A nanobody against a putative signal transducing protein from Psychroflexus

The starting design is a nanobody that sits across the strands of its target, a putative signal transducing protein from Psychroflexus, and reaches a neighboring helix and loop.

Target sequence: MEKIRVYSSKNEIEANGIVRALEEQGIVPHMINKTDSAHAKLFGYIEVYVDHNHQAKAEQVIKDYFK

Starting nanobody: QVQLQESGGGLVQAGGSLRLSCAASGTIFSIFAMGWYRQAPGKEREFVATILSAGVTDYADSVKGRFTISRDNAKNTVYLQMNSLKPEDTAVYYCAVEEQVRSPSEPPKDYWGQGTQVTVSS

A model of the two together, with the target as the first chain:
Amino acid sequence: MEKIRVYSSKNEIEANGIVRALEEQGIVPHMINKTDSAHAKLFGYIEVYVDHNHQAKAEQVIKDYFK
Amino acid sequence: QVQLQESGGGLVQAGGSLRLSCAASGTIFSIFAMGWYRQAPGKEREFVATILSAGVTDYADSVKGRFTISRDNAKNTVYLQMNSLKPEDTAVYYCAVEEQVRSPSEPPKDYWGQGTQVTVSS
């Protein structure tokens, strides 16, 4: 099942908060630290993935988290 | 391949405003993140602002409250509204975008613009 990136950050505390918010909504998150990647530096090296079927709901949870 | 075209740079007096635009064109599946970096002469390139597909923004401390990033997904374009400009904002501003991936093991592709000069006179 394909997973899609819905969030990235340089701040692990924020990434952990997003993970918990997704779990509370029944969405299984995968948090991955890519510190050895040049690409991760541009937009954060801590990435959060969800099943692609949950992308829209996950993005809404993320928007609401930062309100 | 993806091409990025920045525009909106120029010369402005301190306290003034500029709006940068960056349009992405070419063969791209989906854009996850867009952002702006800048490089002044003799300095390393530094982060300015990013915006994710979910709409979450982040800013360098030196520009918070003065700069606003936004994106127009229909046009694959990112904007940087720069207000209250200071001489220390003088730099070449580069647009960057990163493609979405459909697997954590897929390496993402990043693209850079050629840059647009912003010069803030005192």
């Amino acid at each position: 099942m394909e997973k899609i990136r819905v969030y990235s950050s340089k701040n692990e505390i924020e990434a952990n908060g997003i993970v918990r918010a997704l779990e509370e909504q029944g969405i299984v998150p995968h948090m991955i630290n890519k510190t050895d990647s040049a690409h991760a530096k541009l937009f954060g090296y801590i990435e959060v993935y969800v099943d692609h079927n949950h992308q829209a709901k996950a993005e809404q949870v993320i928007k609401d988290y930062f309100k | 391949q993806v091409q990025l075209q920045e525009s909106g740079g120029g010369l402005v007096q301190a306290g003034g405003s500029l709006r940068l635009s960056c349009a992405a064109s070419g063969t791209i599946f989906s854009i996850f993140a867009m952002g702006w970096y800048r490089q002044a002469p003799g300095k390393e390139r530094e982060f300015v602002a990013t915006i994710l597909s979910a709409g979450v923004t982040d800013y360098a401390d030196s520009v918070k409250g003065r700069f606003t990033i936004s994106r127009d997904n229909a046009k694959n374009t990112v904007y940087l509204q720069m207000n209250s400009l200071k001489p220390e904002d003088t730099a070449v501003y580069y647009c960057a975008v990163e493609e979405q991936v459909r697997s954590p093991s897929e390496p993402p592709k990043d693209y850079w613009g050629q840059g647009t000069q912003v010069t803030v006179s005192s």

Numbering runs sequentially along each chain, without an antibody scheme. The binder's F32, in CDR1, lies on the target's strand from R5 to S8. CDR2 meets the target's helix at E59, I62 and F66, while CDR3 follows target residues E2 to R5. The target's L42 and F43 rest against binder residues including Y37, T50 and W112. All structures and binding effects here are computed, not measured. Each candidate is built on the best design so far, the template, and compared with it.

We begin with A to Y at position 96 and S to K at position 103, both in CDR3, and the binder is predicted to bind less readily. Y96 reaches the target's F43, which alanine only grazed, while K103 loses serine's faint contacts. However, the binder's Y37, T50 and D110 lose interactions with the target's L42 and F43, so the tyrosine may be crowding that loop.

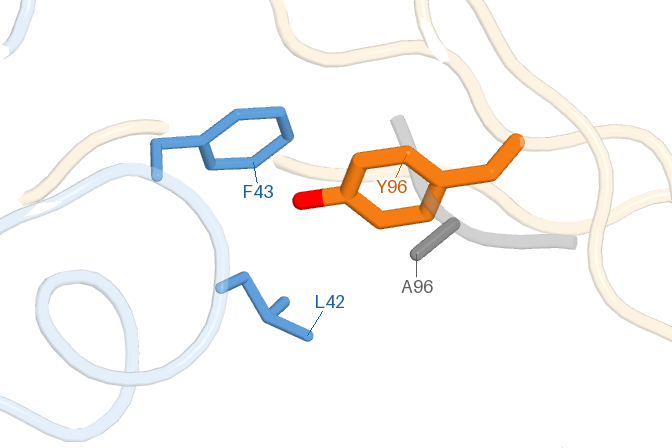
A to Y at position 96 beside target L42 and F43, with the old side chain gray, the new one orange and target residues blue. Dashes in these pictures mark polar contacts in a single prediction; the text follows the consensus of the predictions, so the two can differ.

Next come F to L at position 32 and E to P at position 106, and predicted affinity worsens greatly. No reliable complex emerges. Leucine removes the ring lying on the target's R5 to S8, and proline constrains CDR3 where glutamate only brushed the target's K34. Either could be responsible.

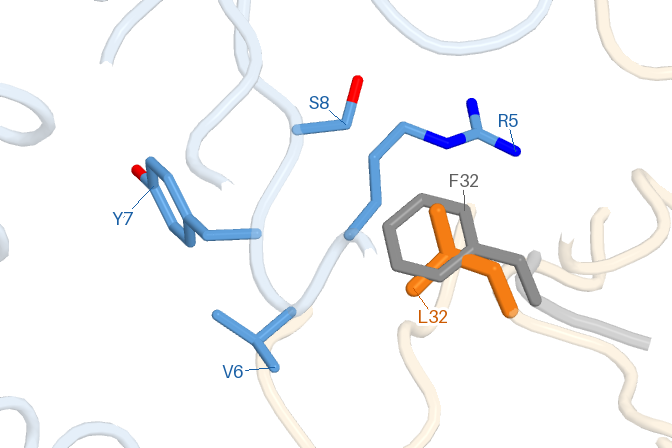
F to L at position 32, with target R5 to S8.

If F to W at position 32 and P to Q at position 104 are introduced, binding is expected to weaken. Tryptophan covers the same target strand as phenylalanine. In CDR3, Q104 still touches the target's K3 and Y49 but gives up proline's packing on I32 and backbone hydrogen bond to K34, a plausible though unproven source of the decline.

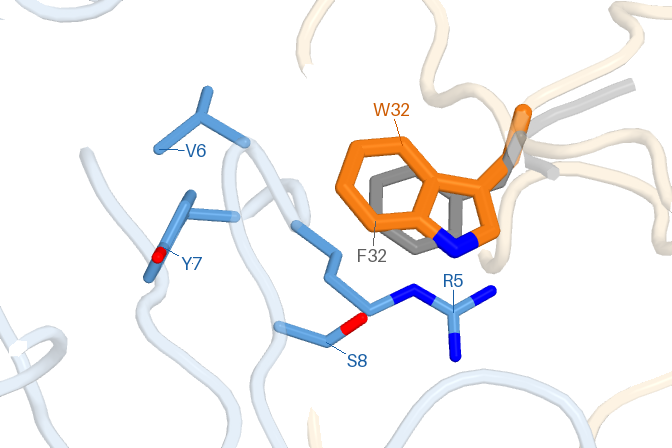
F to W at position 32, with target R5 to S8.

Under F to G at position 32 and T to D at position 50, modelled binding is far worse, with no dependable placement. Glycine strips away the strand-covering side chain, and aspartate puts a charge where CDR2 packed on the target's F43. Both look costly.

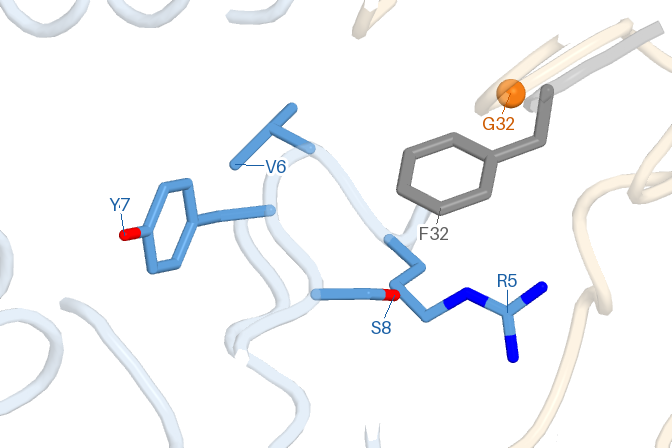
F to G at position 32, with target R5 to S8.

What happens with K to Y at position 109 is that predicted binding goes down. Neither side chain at this CDR3 position touches the target consistently, so the contacts offer no explanation.

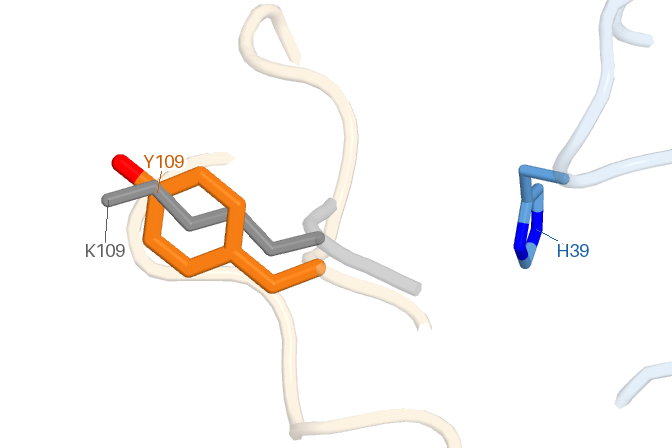
K to Y at position 109, with target H39.

With Q to R at position 100, the binder appears in the model to bind less tightly. This CDR3 arginine gains a salt bridge to the target's E59, and keeps its contact with I4 and hydrogen bond to the backbone of R5. But packing on R5 disappears, as does the backbone hydrogen bond from the binder's E99 to R5. The new charge pair apparently does not repay the looser fit along the strand.

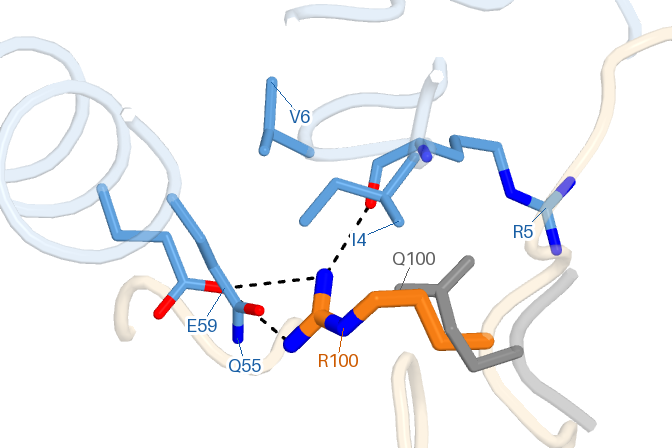
Q to R at position 100, with target I4, R5, V6, Q55 and E59.

Given F to D at position 32, the binder is predicted to bind far less readily, and no credible pose is found. This mutation stands alone, so the loss belongs to position 32. A small carboxylate is presumably a poor substitute for a broad ring on the target's strand, even with its R5 nearby.

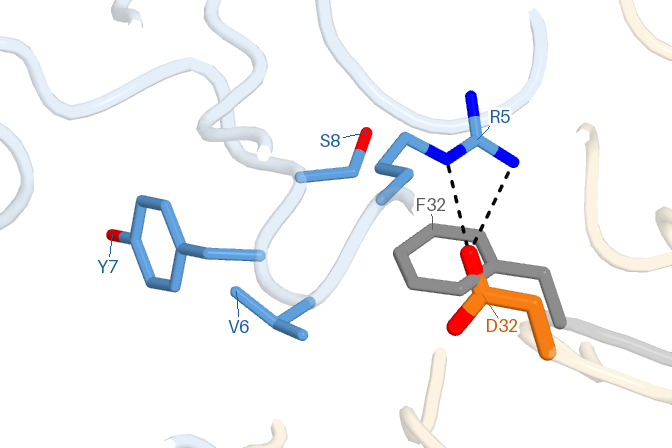
F to D at position 32, with target R5 to S8.

For S to N at position 53 and D to T at position 110, predicted affinity is about maintained. In CDR2, asparagine keeps serine's hydrogen bond to the target's E59, and in CDR3 threonine rests on the target's L42 as aspartate did. The starting design remains the template.

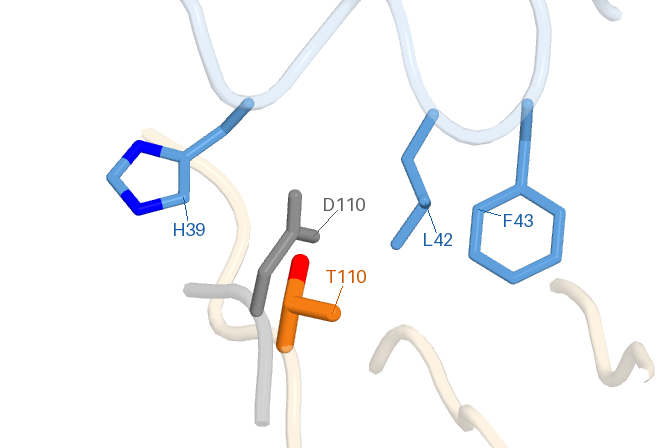
D to T at position 110, with target H39, L42 and F43.

If we combine F to L at position 32 with T to A at position 50, binding is expected to weaken sharply. Again the complex cannot be placed reliably. Alanine offers the target's F43 less surface, but leucine has now accompanied two collapses, which suggests that hydrophobicity alone is insufficient at position 32.

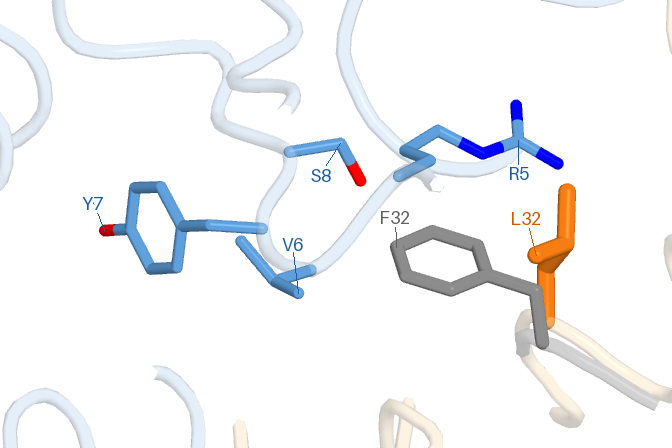
F to L at position 32, laid onto the template's pose, with target R5 to S8.

Under S to R at position 53 and D to N at position 58, both in CDR2, computed binding is better. Where serine made a hydrogen bond to the target's E59, arginine packs against it and forms a salt bridge. Position 58 has no lasting contact before or after, so arginine is the likelier contributor, though it is not tested alone. Both mutations enter the template.

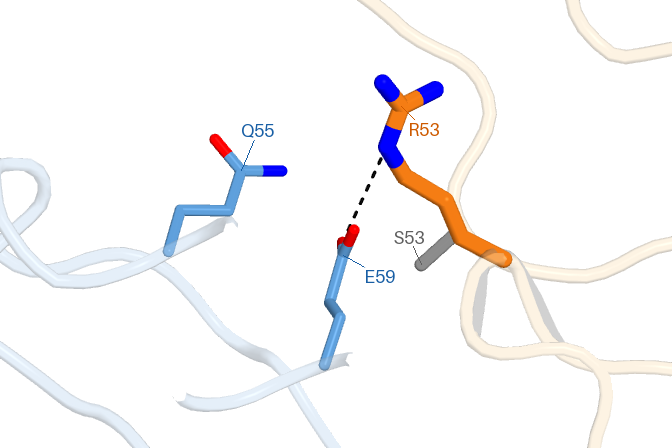
S to R at position 53, with target Q55 and E59.

With I to S at position 28, predicted binding goes up. Neither residue makes a stable contact from this part of CDR1, so the interface does not explain the gain. S28 is carried forward.

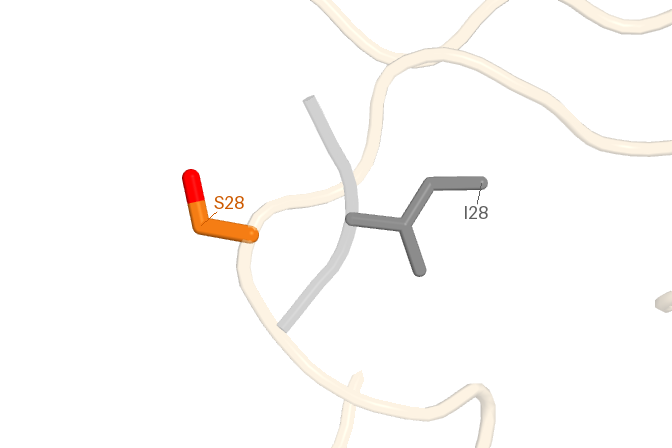
I to S at position 28, with no target residue close enough to draw.

With L to Y at position 52 and R to K at position 53, the modelled binder appears to hold less tightly. Tyrosine keeps leucine's contact with the target's Y7, adds packing on S8, and hydrogen bonds to the backbones of S8 and F43. Lysine retains the salt bridge to the target's E59 but loses arginine's packing, and contact with the target's I62 shifts from binder A54 to V56. The added hydrogen bonds may not offset a poorer seat on the helix.

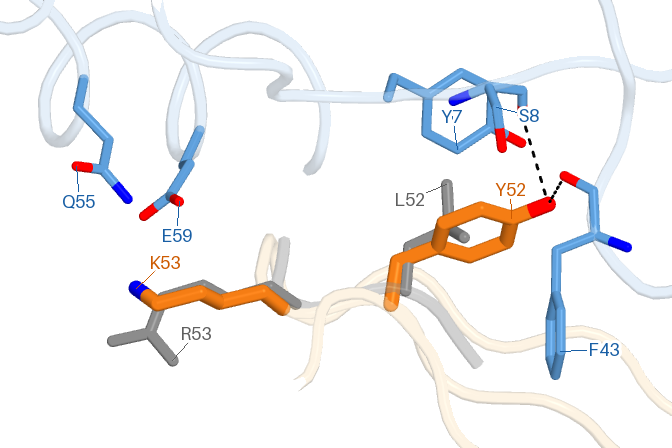
L to Y at position 52 and R to K at position 53, with target Y7, S8, F43, Q55 and E59.

Carrying T to K at position 50 and P to R at position 108, the binder is predicted to bind much less readily. Lysine leaves the target's F43 and only skims S8, while arginine trades the target's H39 for Y45. The binder's R102 gains polar contacts with the target's E2 and K3, but P104 comes off K3. Long, charged side chains seem ill suited to at least one of these sites.

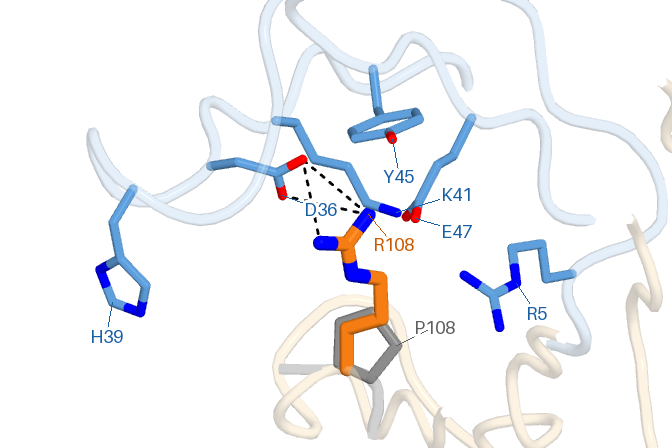
P to R at position 108, with target R5, D36, H39, K41, Y45 and E47.

For F to Y at position 29 and F to H at position 32, predicted affinity improves. Position 29 stays out of steady contact. Histidine still packs on the target's R5 and Y7, loses V6, and now hydrogen bonds to S8, while the binder's E98 gains a hydrogen bond to the target's H39. A flat ring with a polar edge plausibly suits this strand, although Y29 may contribute. Both join the template.

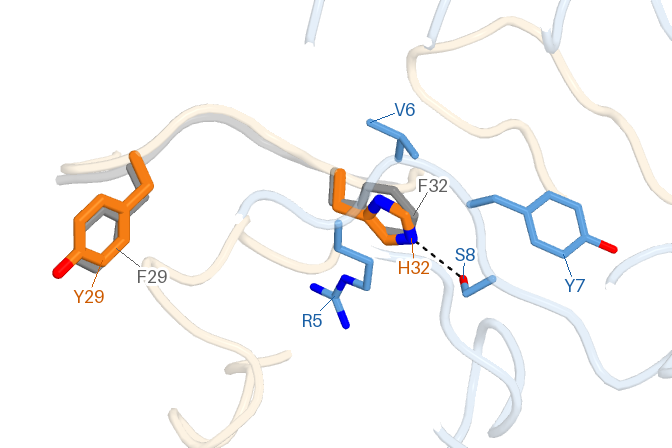
F to H at position 32 and F to Y at position 29, with target R5 to S8.

If P to S at position 108 is introduced, binding is expected to stay about the same. Serine swaps packing on the target's H39 for a hydrogen bond to R5. The binder's E98 and D110 lose their hydrogen bonds to H39, while E98 gains a salt bridge to the target's K41. These exchanges seem to cancel, and the template keeps proline.

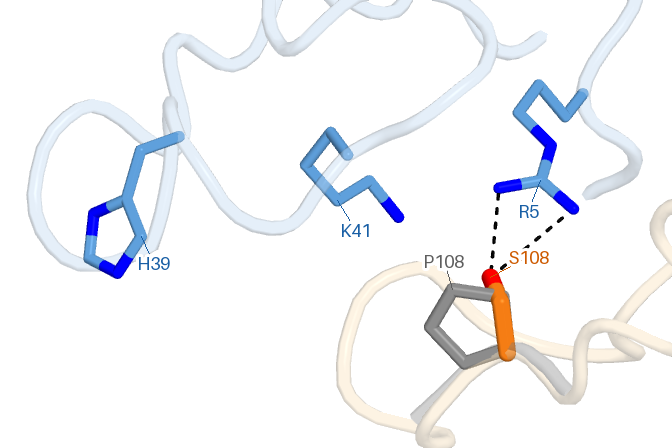
P to S at position 108, with target R5, H39 and K41.

Under L to T at position 52 and E to V at position 98, predicted binding is far worse, and no convincing pose remains. Threonine is shorter than the leucine that packed on the target's Y7 and S8. Valine cannot reproduce glutamate's salt bridge to the target's R5 or hydrogen bond to H39. Either loss could matter.

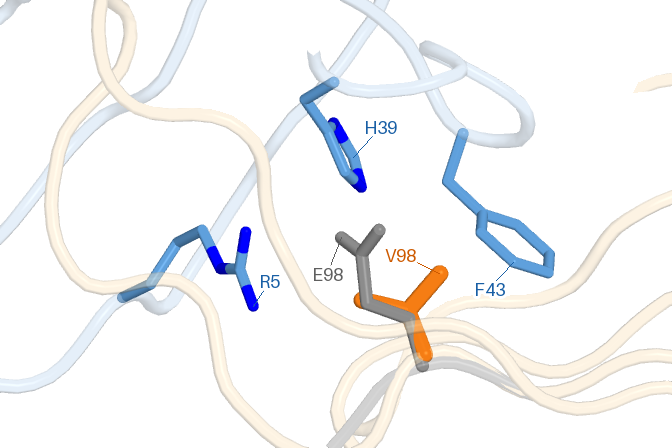
E to V at position 98, laid onto the template's pose, with target R5, H39 and F43.

The best design therefore carries the new residues S28, Y29, H32, R53 and N58. It is predicted to bind far better than the start, with a confidently modelled interface.

Final nanobody: QVQLQESGGGLVQAGGSLRLSCAASGTSYSIHAMGWYRQAPGKEREFVATILRAGVTNYADSVKGRFTISRDNAKNTVYLQMNSLKPEDTAVYYCAVEEQVRSPSEPPKDYWGQGTQVTVSS

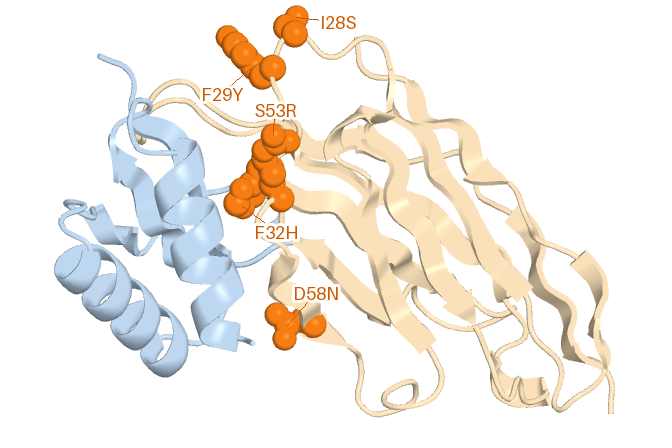
The final complex, target pale blue and binder pale orange, with side chains that differ from the start as orange spheres.

For this target, the predictions favor an aromatic ring at binder position 32 over the target's R5 to S8, with histidine in the best design, and arginine at binder position 53 against the target's E59. They favor keeping the binder's L52 on the target's Y7, E98 paired with R5, Q100 along the strand, and compact P104 against K3, I32 and Y49. Around the target's L42 and F43, the favored binder keeps small, uncharged A33, T50 and A96 alongside aromatic Y37 and W112. Several of these preferences rest on paired mutations and remain tentative. The predictions argue against non-aromatic residues at binder position 32, charge at 50, and new contacts that come at the expense of the existing fit.